# Fitting a helical minibinder to a CENP-V/GFA domain

How can a small helical protein cover greasy side chains when charged ones lie right beside them? Burying a nonpolar surface is generally favorable, but taking water away from a charge is costly unless a partner replaces it. This site on a CENP-V/GFA domain-containing protein poses that problem across several strands and loops.

Target sequence: MAKGSCMCGQVEYEYTGEPAVTALCHCIDCQKWTGGPYTSNAVVPRTNFKVTKGTPKDYDAVGASGKINKHWFCSNCGSSLYTELEVMPDMTCVKAGGLDGGHASLGNSIGVEFYTKDRVNYLNAVEGAKQETHFG

Starting binder, 80 residues: GNSPFSSAEWGSLSEAEQMAIINRLLARLAKEGMSGFRNILKFMLKGEIKKAQERGEAVTDAKVTELFDKLLADFKAYLQ

The two are predicted to dock like this:
């Protein structure tokens, strides 16, 4: 059981079980959405995830394929919480920064880095993680 | 036509037989340079099979392959 919330506490959520994958995404959209150099992600089955308090707000980004990347955030404080990708309809991508343990909730176990072409020059690749220039 | 795929339902297969089919499809990911997505695509494929069953569709080996091919193509398109 992992629990998280937005910065102001108005939205709370949880997931059960282990993530199917832990990932960093360096893409420009992730940078713009969070204001950080990447997102840290626990990718979990959508059936294992639920919002337990409040109602997050959504923003839809449309990718080159025409598929929707739905971004869920707190409308009061702006915290980025999770995304739902149309191409992965059975998965929720939980942004680890909102977990109660923060990014440390993923431990040292990052399975893959996506969009490494956008990784900022002052960061190194995570040792042991698969490196994907784009999403594959 | 009279395809062997139309005569067998996913639900009539043992769990071992189901996983053998899934693992055979997932093995193709190595040739695509997509081994890092194995767990995601496994879970998504299981979800698509369940959805097809809930719609009352006949889910044969051929249908599972079709669902996987579509998932993989969509996933690759999303990455571009």
């Amino acid at each position: 059981m992992a629990k998280g919330s937005c910065m102001c506490g108005q939205v709370e959520y949880e997931y059960t079980g282990e993530p199917a994958v832990t990932a960093l995404c360096h893409c420009i959209d992730c940078q713009k959405w969070t204001g950080g150099p990447y997102t840290s992600n626990a990718v979990v089955p959508r059936t294992n995830f639920k919002v337990t308090k409040g109602t997050p707000k959504d923003y839809d980004a449309v990718g080159a394929s025409g598929k929707i990347n739905k971004h869920w955030f707190c409308s009061n404080c702006g915290s980025s919480l999770y995304t739902e990708l149309e191409v992965m309809p059975d998965m929720t991508c939980v942004k680890a920064g909102g977990l109660d343990g923060g990014h440390a909730s993923l431990g040292n176990s990052i399975g893959v880095e996506f969009y490494t072409k956008d990784r900022v020059n002052y960061l190194n690749a995570v040792e042991g993680a698969k490196q994907e220039t784009h999403f594959g | 036509g009279n395809s062997p795929f139309s005569s067998a339902e996913w639900g009539s297969l043992s769990e071992a037989e189901q996983m053998a089919i899934i693992n055979r499809l997932l093995a193709r990911l190595a040739k695509e340079g997509m081994s890092g997505f194995r767990n995601i695509l496994k879970f998504m494929l299981k979800g698509e099979i369940k959805k097809a069953q809930e719609r009352g569709e006949a889910v044969t080996d051929a249908k599972v392959t079709e669902l996987f091919d579509k998932l993989l193509a969509d996933f690759k398109a999303y990455l571009q």

All structures and effects on binding described here are computed predictions, not measurements.

At the start, the binder meets the target with its second and third helices. Each mutant makes one replacement in the running best, initially the starting binder, and is compared with it.

## I40W

Predicted binding is weaker with I40W. The binder's I40, in helix 2, rests against target V21 and M88, whereas the mutant has no reliable bound arrangement. Tryptophan's double ring is probably too large for this space, and I40 stays.

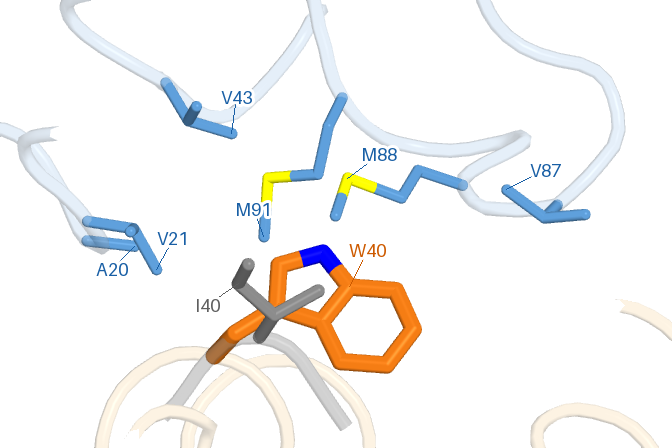
I40W, with the old side chain in gray, the new one in orange, and target residues including V21 and M88 in blue. In every panel, a dashed line is a polar contact in that particular model; the text goes by what most predictions agree on, which may be fewer bonds.

## Y78Q

Y78Q gives a predicted loss. In helix 3, the binder's Y78 lies against target V87 and F135; with glutamine, the binder cannot be placed with confidence. A polar amide is likely a poor substitute for a ring on this nonpolar patch, so tyrosine remains.

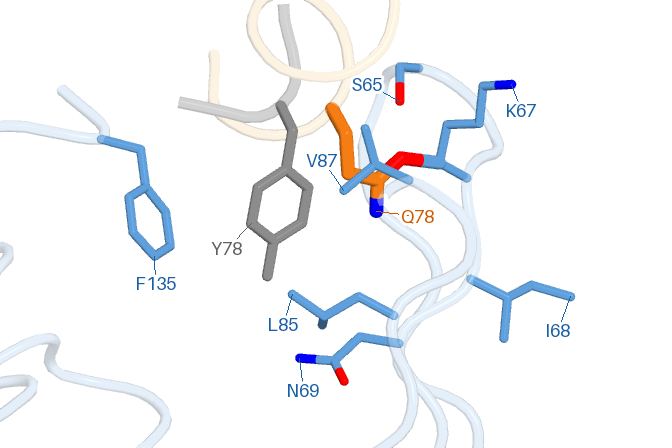
Y78Q beside target S65, V87 and F135.

## F37Q

The F37Q mutant is predicted to bind worse and is set aside. The binder's F37, in helix 2, meets the ring of target F114, but the mutant's docking is uncertain. Losing hydrophobic cover for that ring is a plausible cause.

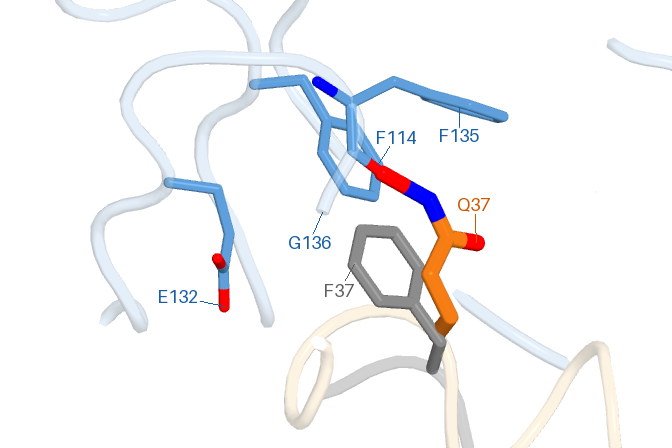
F37Q with target F114, E132 and F135.

## N39W

N39W weakens predicted binding. The binder's small N39, in helix 2, sits against target A20, and no convincing complex emerges with tryptophan. The position may lack room for a bulky ring. Asparagine is retained.

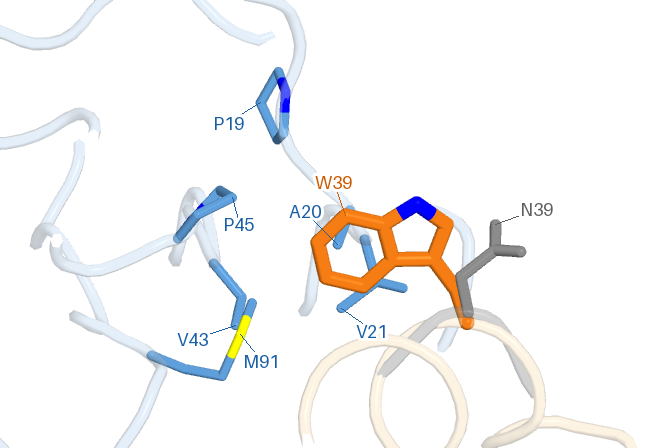
N39W laid onto the earlier design's pose, near target A20, V21 and P45.

## F37V

With F37V, predicted binding is about the same. Valine touches target F114 as phenylalanine does. Elsewhere, the backbone of binder G36 gains a hydrogen bond to target E132, and binder F43 reaches target D90, without net benefit. Set beside F37Q, this suggests that nonpolar contact matters more here than a ring as such. The running best keeps F37.

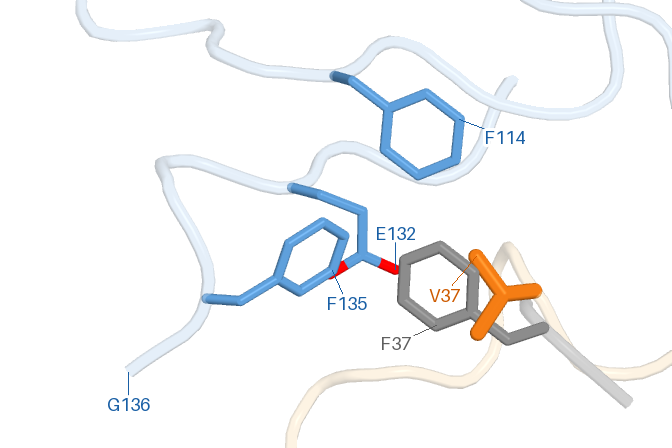
F37V with target F114, E132 and F135.

## N39Y

A predicted loss follows from N39Y, which is dropped. Where asparagine gives a defined contact with target A20, tyrosine leaves the binder's placement unresolved. The similar result with tryptophan supports the inference that large rings fit poorly here.

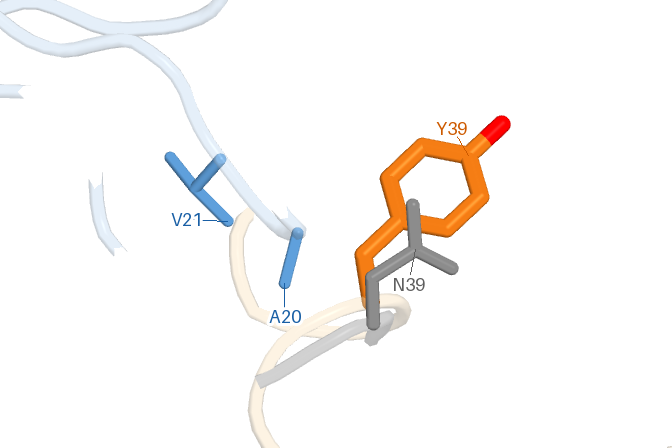
N39Y next to target A20 and V21.

## F37Y

F37Y brings a predicted gain and becomes the running best. Tyrosine preserves the contact with target F114, reaches target K130 and forms a hydrogen bond to target E132. Binder I40 also picks up target M91.

The replacement adds only a hydroxyl. It likely suits this boundary between nonpolar and charged surface because the ring still covers F114 while the tip partners a carboxylate.

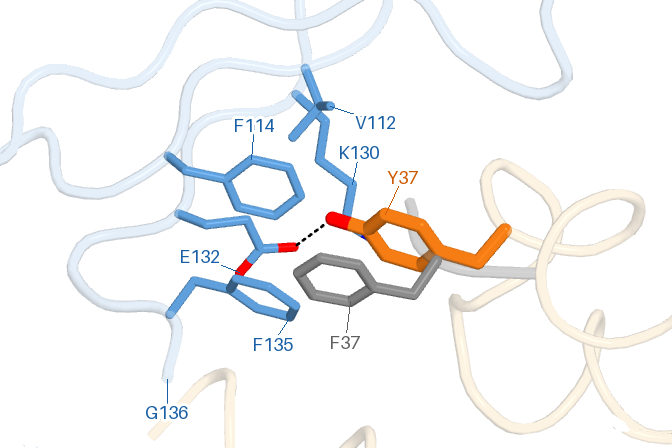
F37Y among target V112, F114, K130 and E132.

## Y78D

Predicted binding is far weaker with Y78D. In the running best, Y78 contacts target S65, V87 and F135, and its backbone hydrogen-bonds to that of target G136. The aspartate mutant has no dependable docking. A short, charged side chain would probably cover little of this patch and be costly to bury, so Y78 stays.

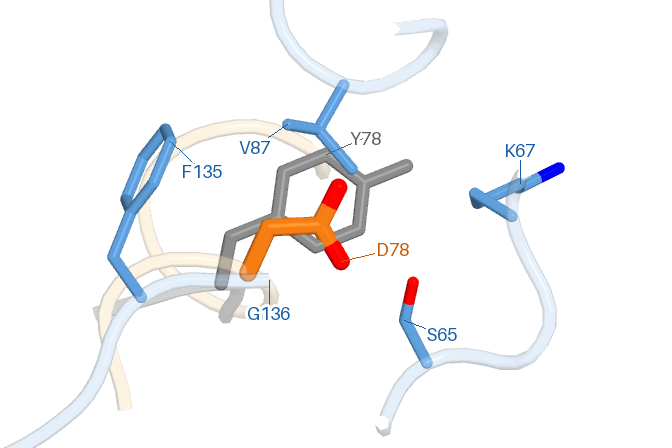
Y78D laid onto the earlier design's pose, near target S65, V87, F135 and G136.

## F43T

The F43T mutant is predicted to bind better. The binder's F43, in helix 2, leans on target P45, while threonine touches both P45 and M91. Binder Y37 adds packing against target E132 and binder I40 reaches target V43, although the salt bridge from binder K51 to target D90 is lost.

A smaller side chain may let the helix settle more snugly, so that its neighbors benefit too. T43 is carried forward with Y37.

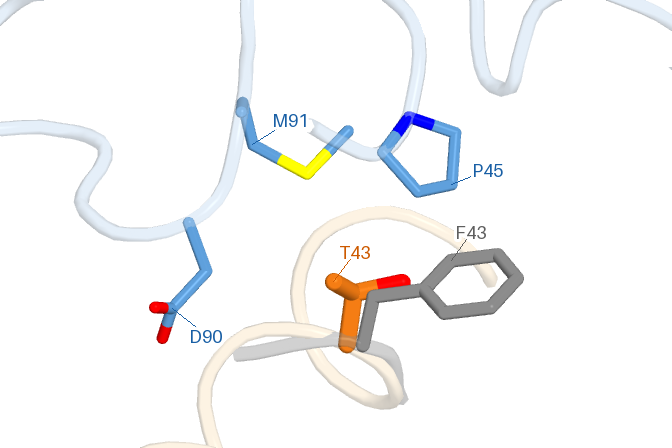
F43T facing target P45, D90 and M91.

## E48K

E48K leaves predicted binding essentially unchanged. The binder's E48, in helix 2, only grazes target P89, and lysine finds no consistent partner. In the starting binder E48 lies near the like-charged target D90, but in the running best it seems too peripheral for charge reversal to matter. E48 remains.

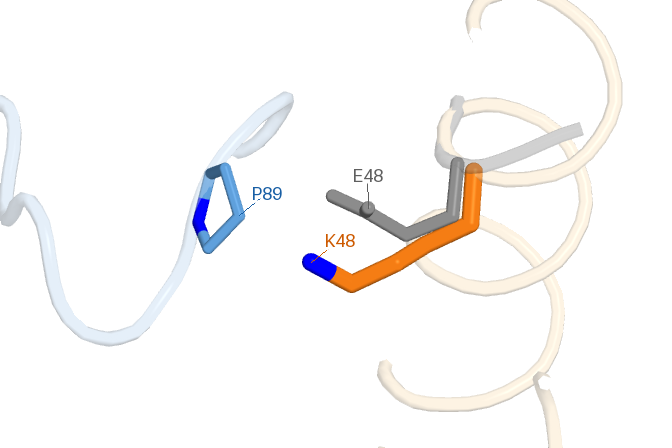
E48K near target P89.

## G36V

Predicted binding is stronger with G36V. The binder's glycine, in helix 2, merely brushes target A20 and V21, whereas valine sits against target G111. Glycine has no side chain, so valine probably fills empty space over the target's backbone; it may also make the helix less flexible. V36 joins the running best.

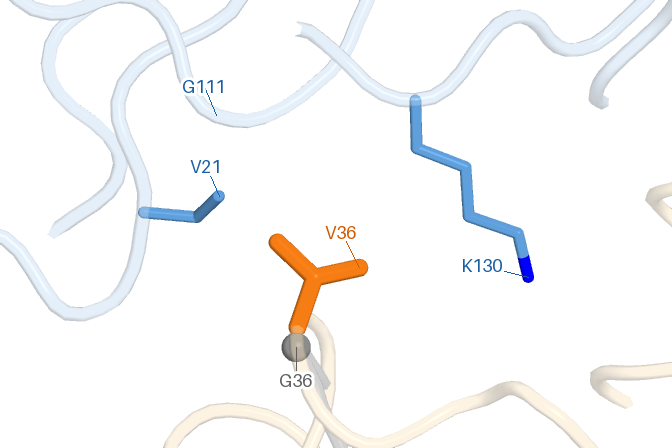
G36V with target V21, G111 and K130.

## Y78L

Y78L makes little difference to predicted binding. Leucine retains the contacts with target V87 and F135 and the backbone hydrogen bond to G136, and it touches G136 in place of S65. Binder F75 loses contact with target M88, as does binder L79 with target F114.

Given the glutamine and aspartate results, hydrophobic bulk appears to be the main need here. The running best keeps tyrosine.

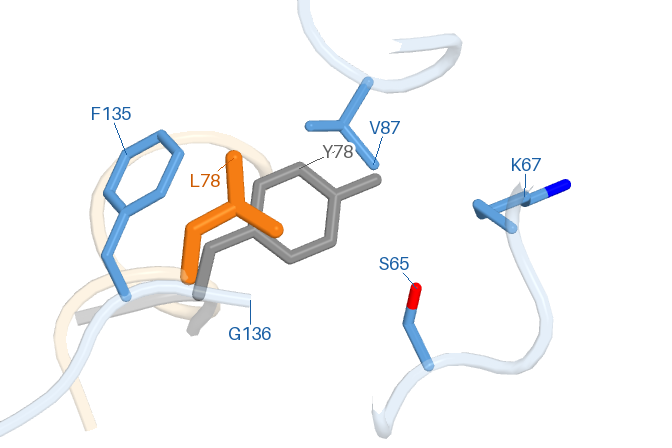
Y78L beside target S65, V87, F135 and G136.

## K51R

K51R yields a predicted gain and is carried forward. The binder's K51, in helix 2, now makes only glancing contact with target P89, while arginine forms a salt bridge with target D90. This restores the pairing lost with F43T, plausibly because arginine's longer reach and broad charged tip engage the carboxylate more easily.

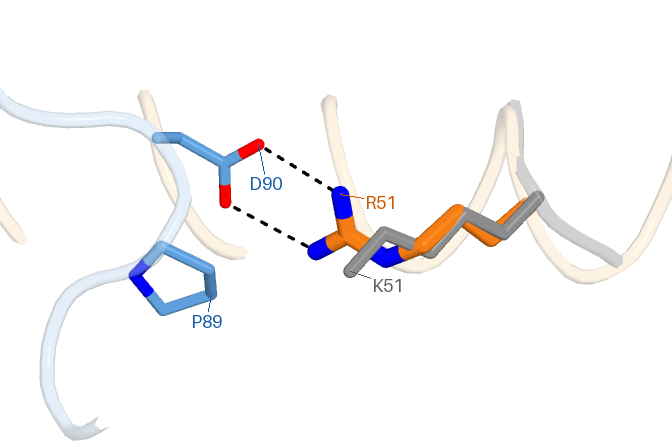
K51R opposite target P89 and D90.

## N39I

The N39I mutant is predicted to bind about as well as the running best. Isoleucine takes over asparagine's contact with target A20, while binder V36 loses one with target K130. Together with the two aromatic mutants, this suggests that size matters more than polarity here. N39 is kept.

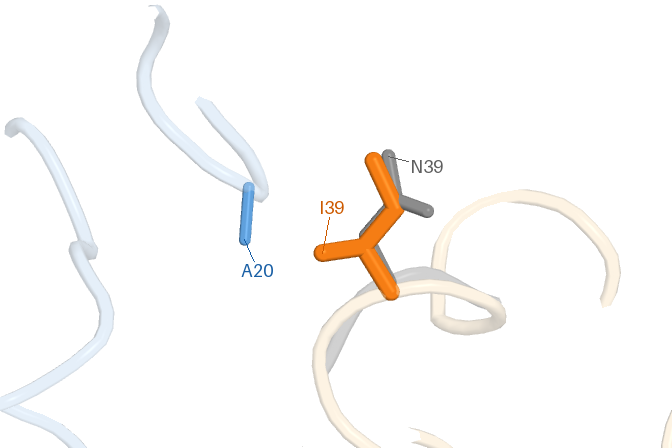
N39I next to target A20.

## M44K

M44K causes a large predicted loss and is discarded. The binder's M44, in helix 2, nestles against target M88, whereas lysine only skims V87, P89 and D90. Binder T43 loses target P45 and binder F75 loses target M88, though binder Y37 gains target K130.

A charged tip probably suits this nonpolar contact badly, and nearby D90 supplies no compensating salt bridge.

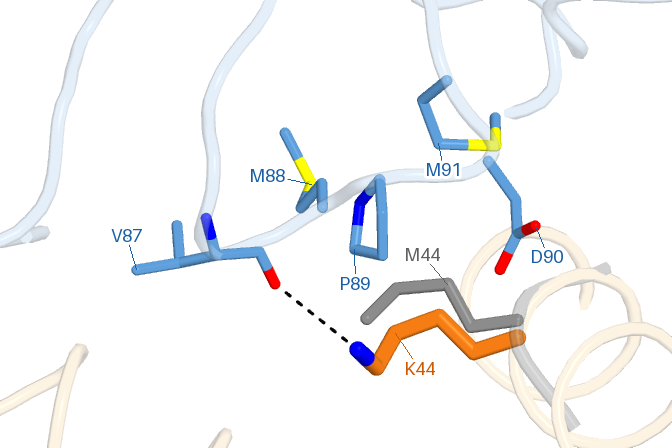
M44K against target V87, M88, P89 and D90.

## M44L

Predicted binding holds steady with M44L. Leucine maintains methionine's contact with target M88 and also touches D90. The contrast with lysine suggests that the position needs a nonpolar side chain, with no special role for sulfur. M44 stays.

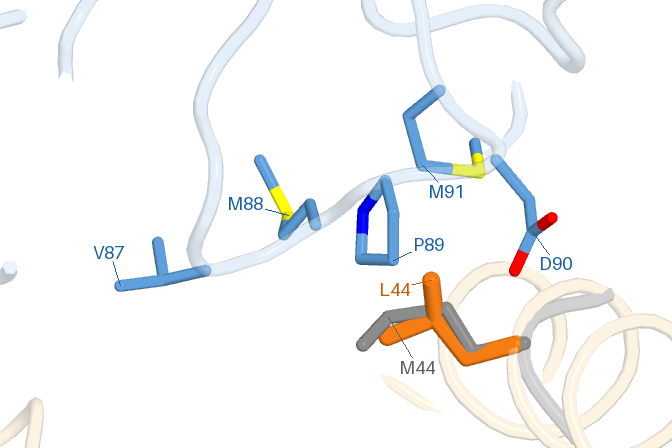
M44L against target V87, M88, P89 and D90.

## The resulting design

The best design overall combines G36V, F37Y, F43T and K51R, and is predicted to bind far better than the start.

Final sequence: GNSPFSSAEWGSLSEAEQMAIINRLLARLAKEGMSVYRNILKTMLKGEIKRAQERGEAVTDAKVTELFDKLLADFKAYLQ

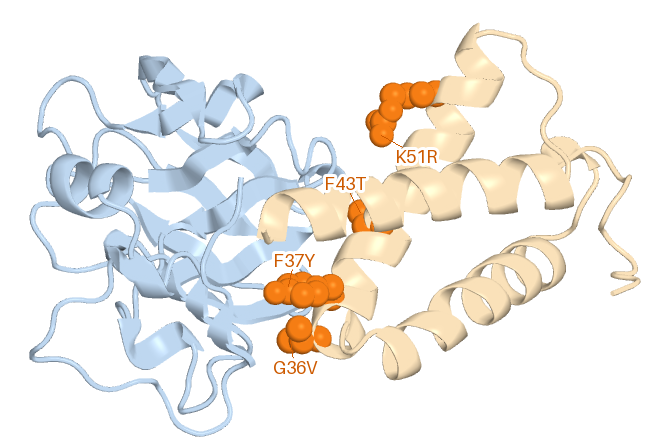
The whole final complex, with the target in pale blue, the binder in pale orange, and side chains that differ from the start as orange spheres.

## What this target wants from a binder

The predictions favor a hydrophobic center. Binder I40 covers target V21, V43, M88 and M91, and methionine or leucine at binder position 44 meets M88. Tyrosine or leucine at binder position 78 covers target V87 and F135. Binder F75 and L79 also contact F135, though no mutant tests them.

Around that center, they favor well-placed polar partners: binder Y37 covers target F114 while hydrogen-bonding to E132, and binder R51 pairs with target D90. Compact side chains suit the remaining binder positions, with valine at 36, threonine at 43, and asparagine or isoleucine at 39. Either charge is tolerated at 48.

On the binder, the predictions argue against large rings at 39, tryptophan at 40, glutamine at 37 or 78, and above all the charges of lysine at 44 and aspartate at 78.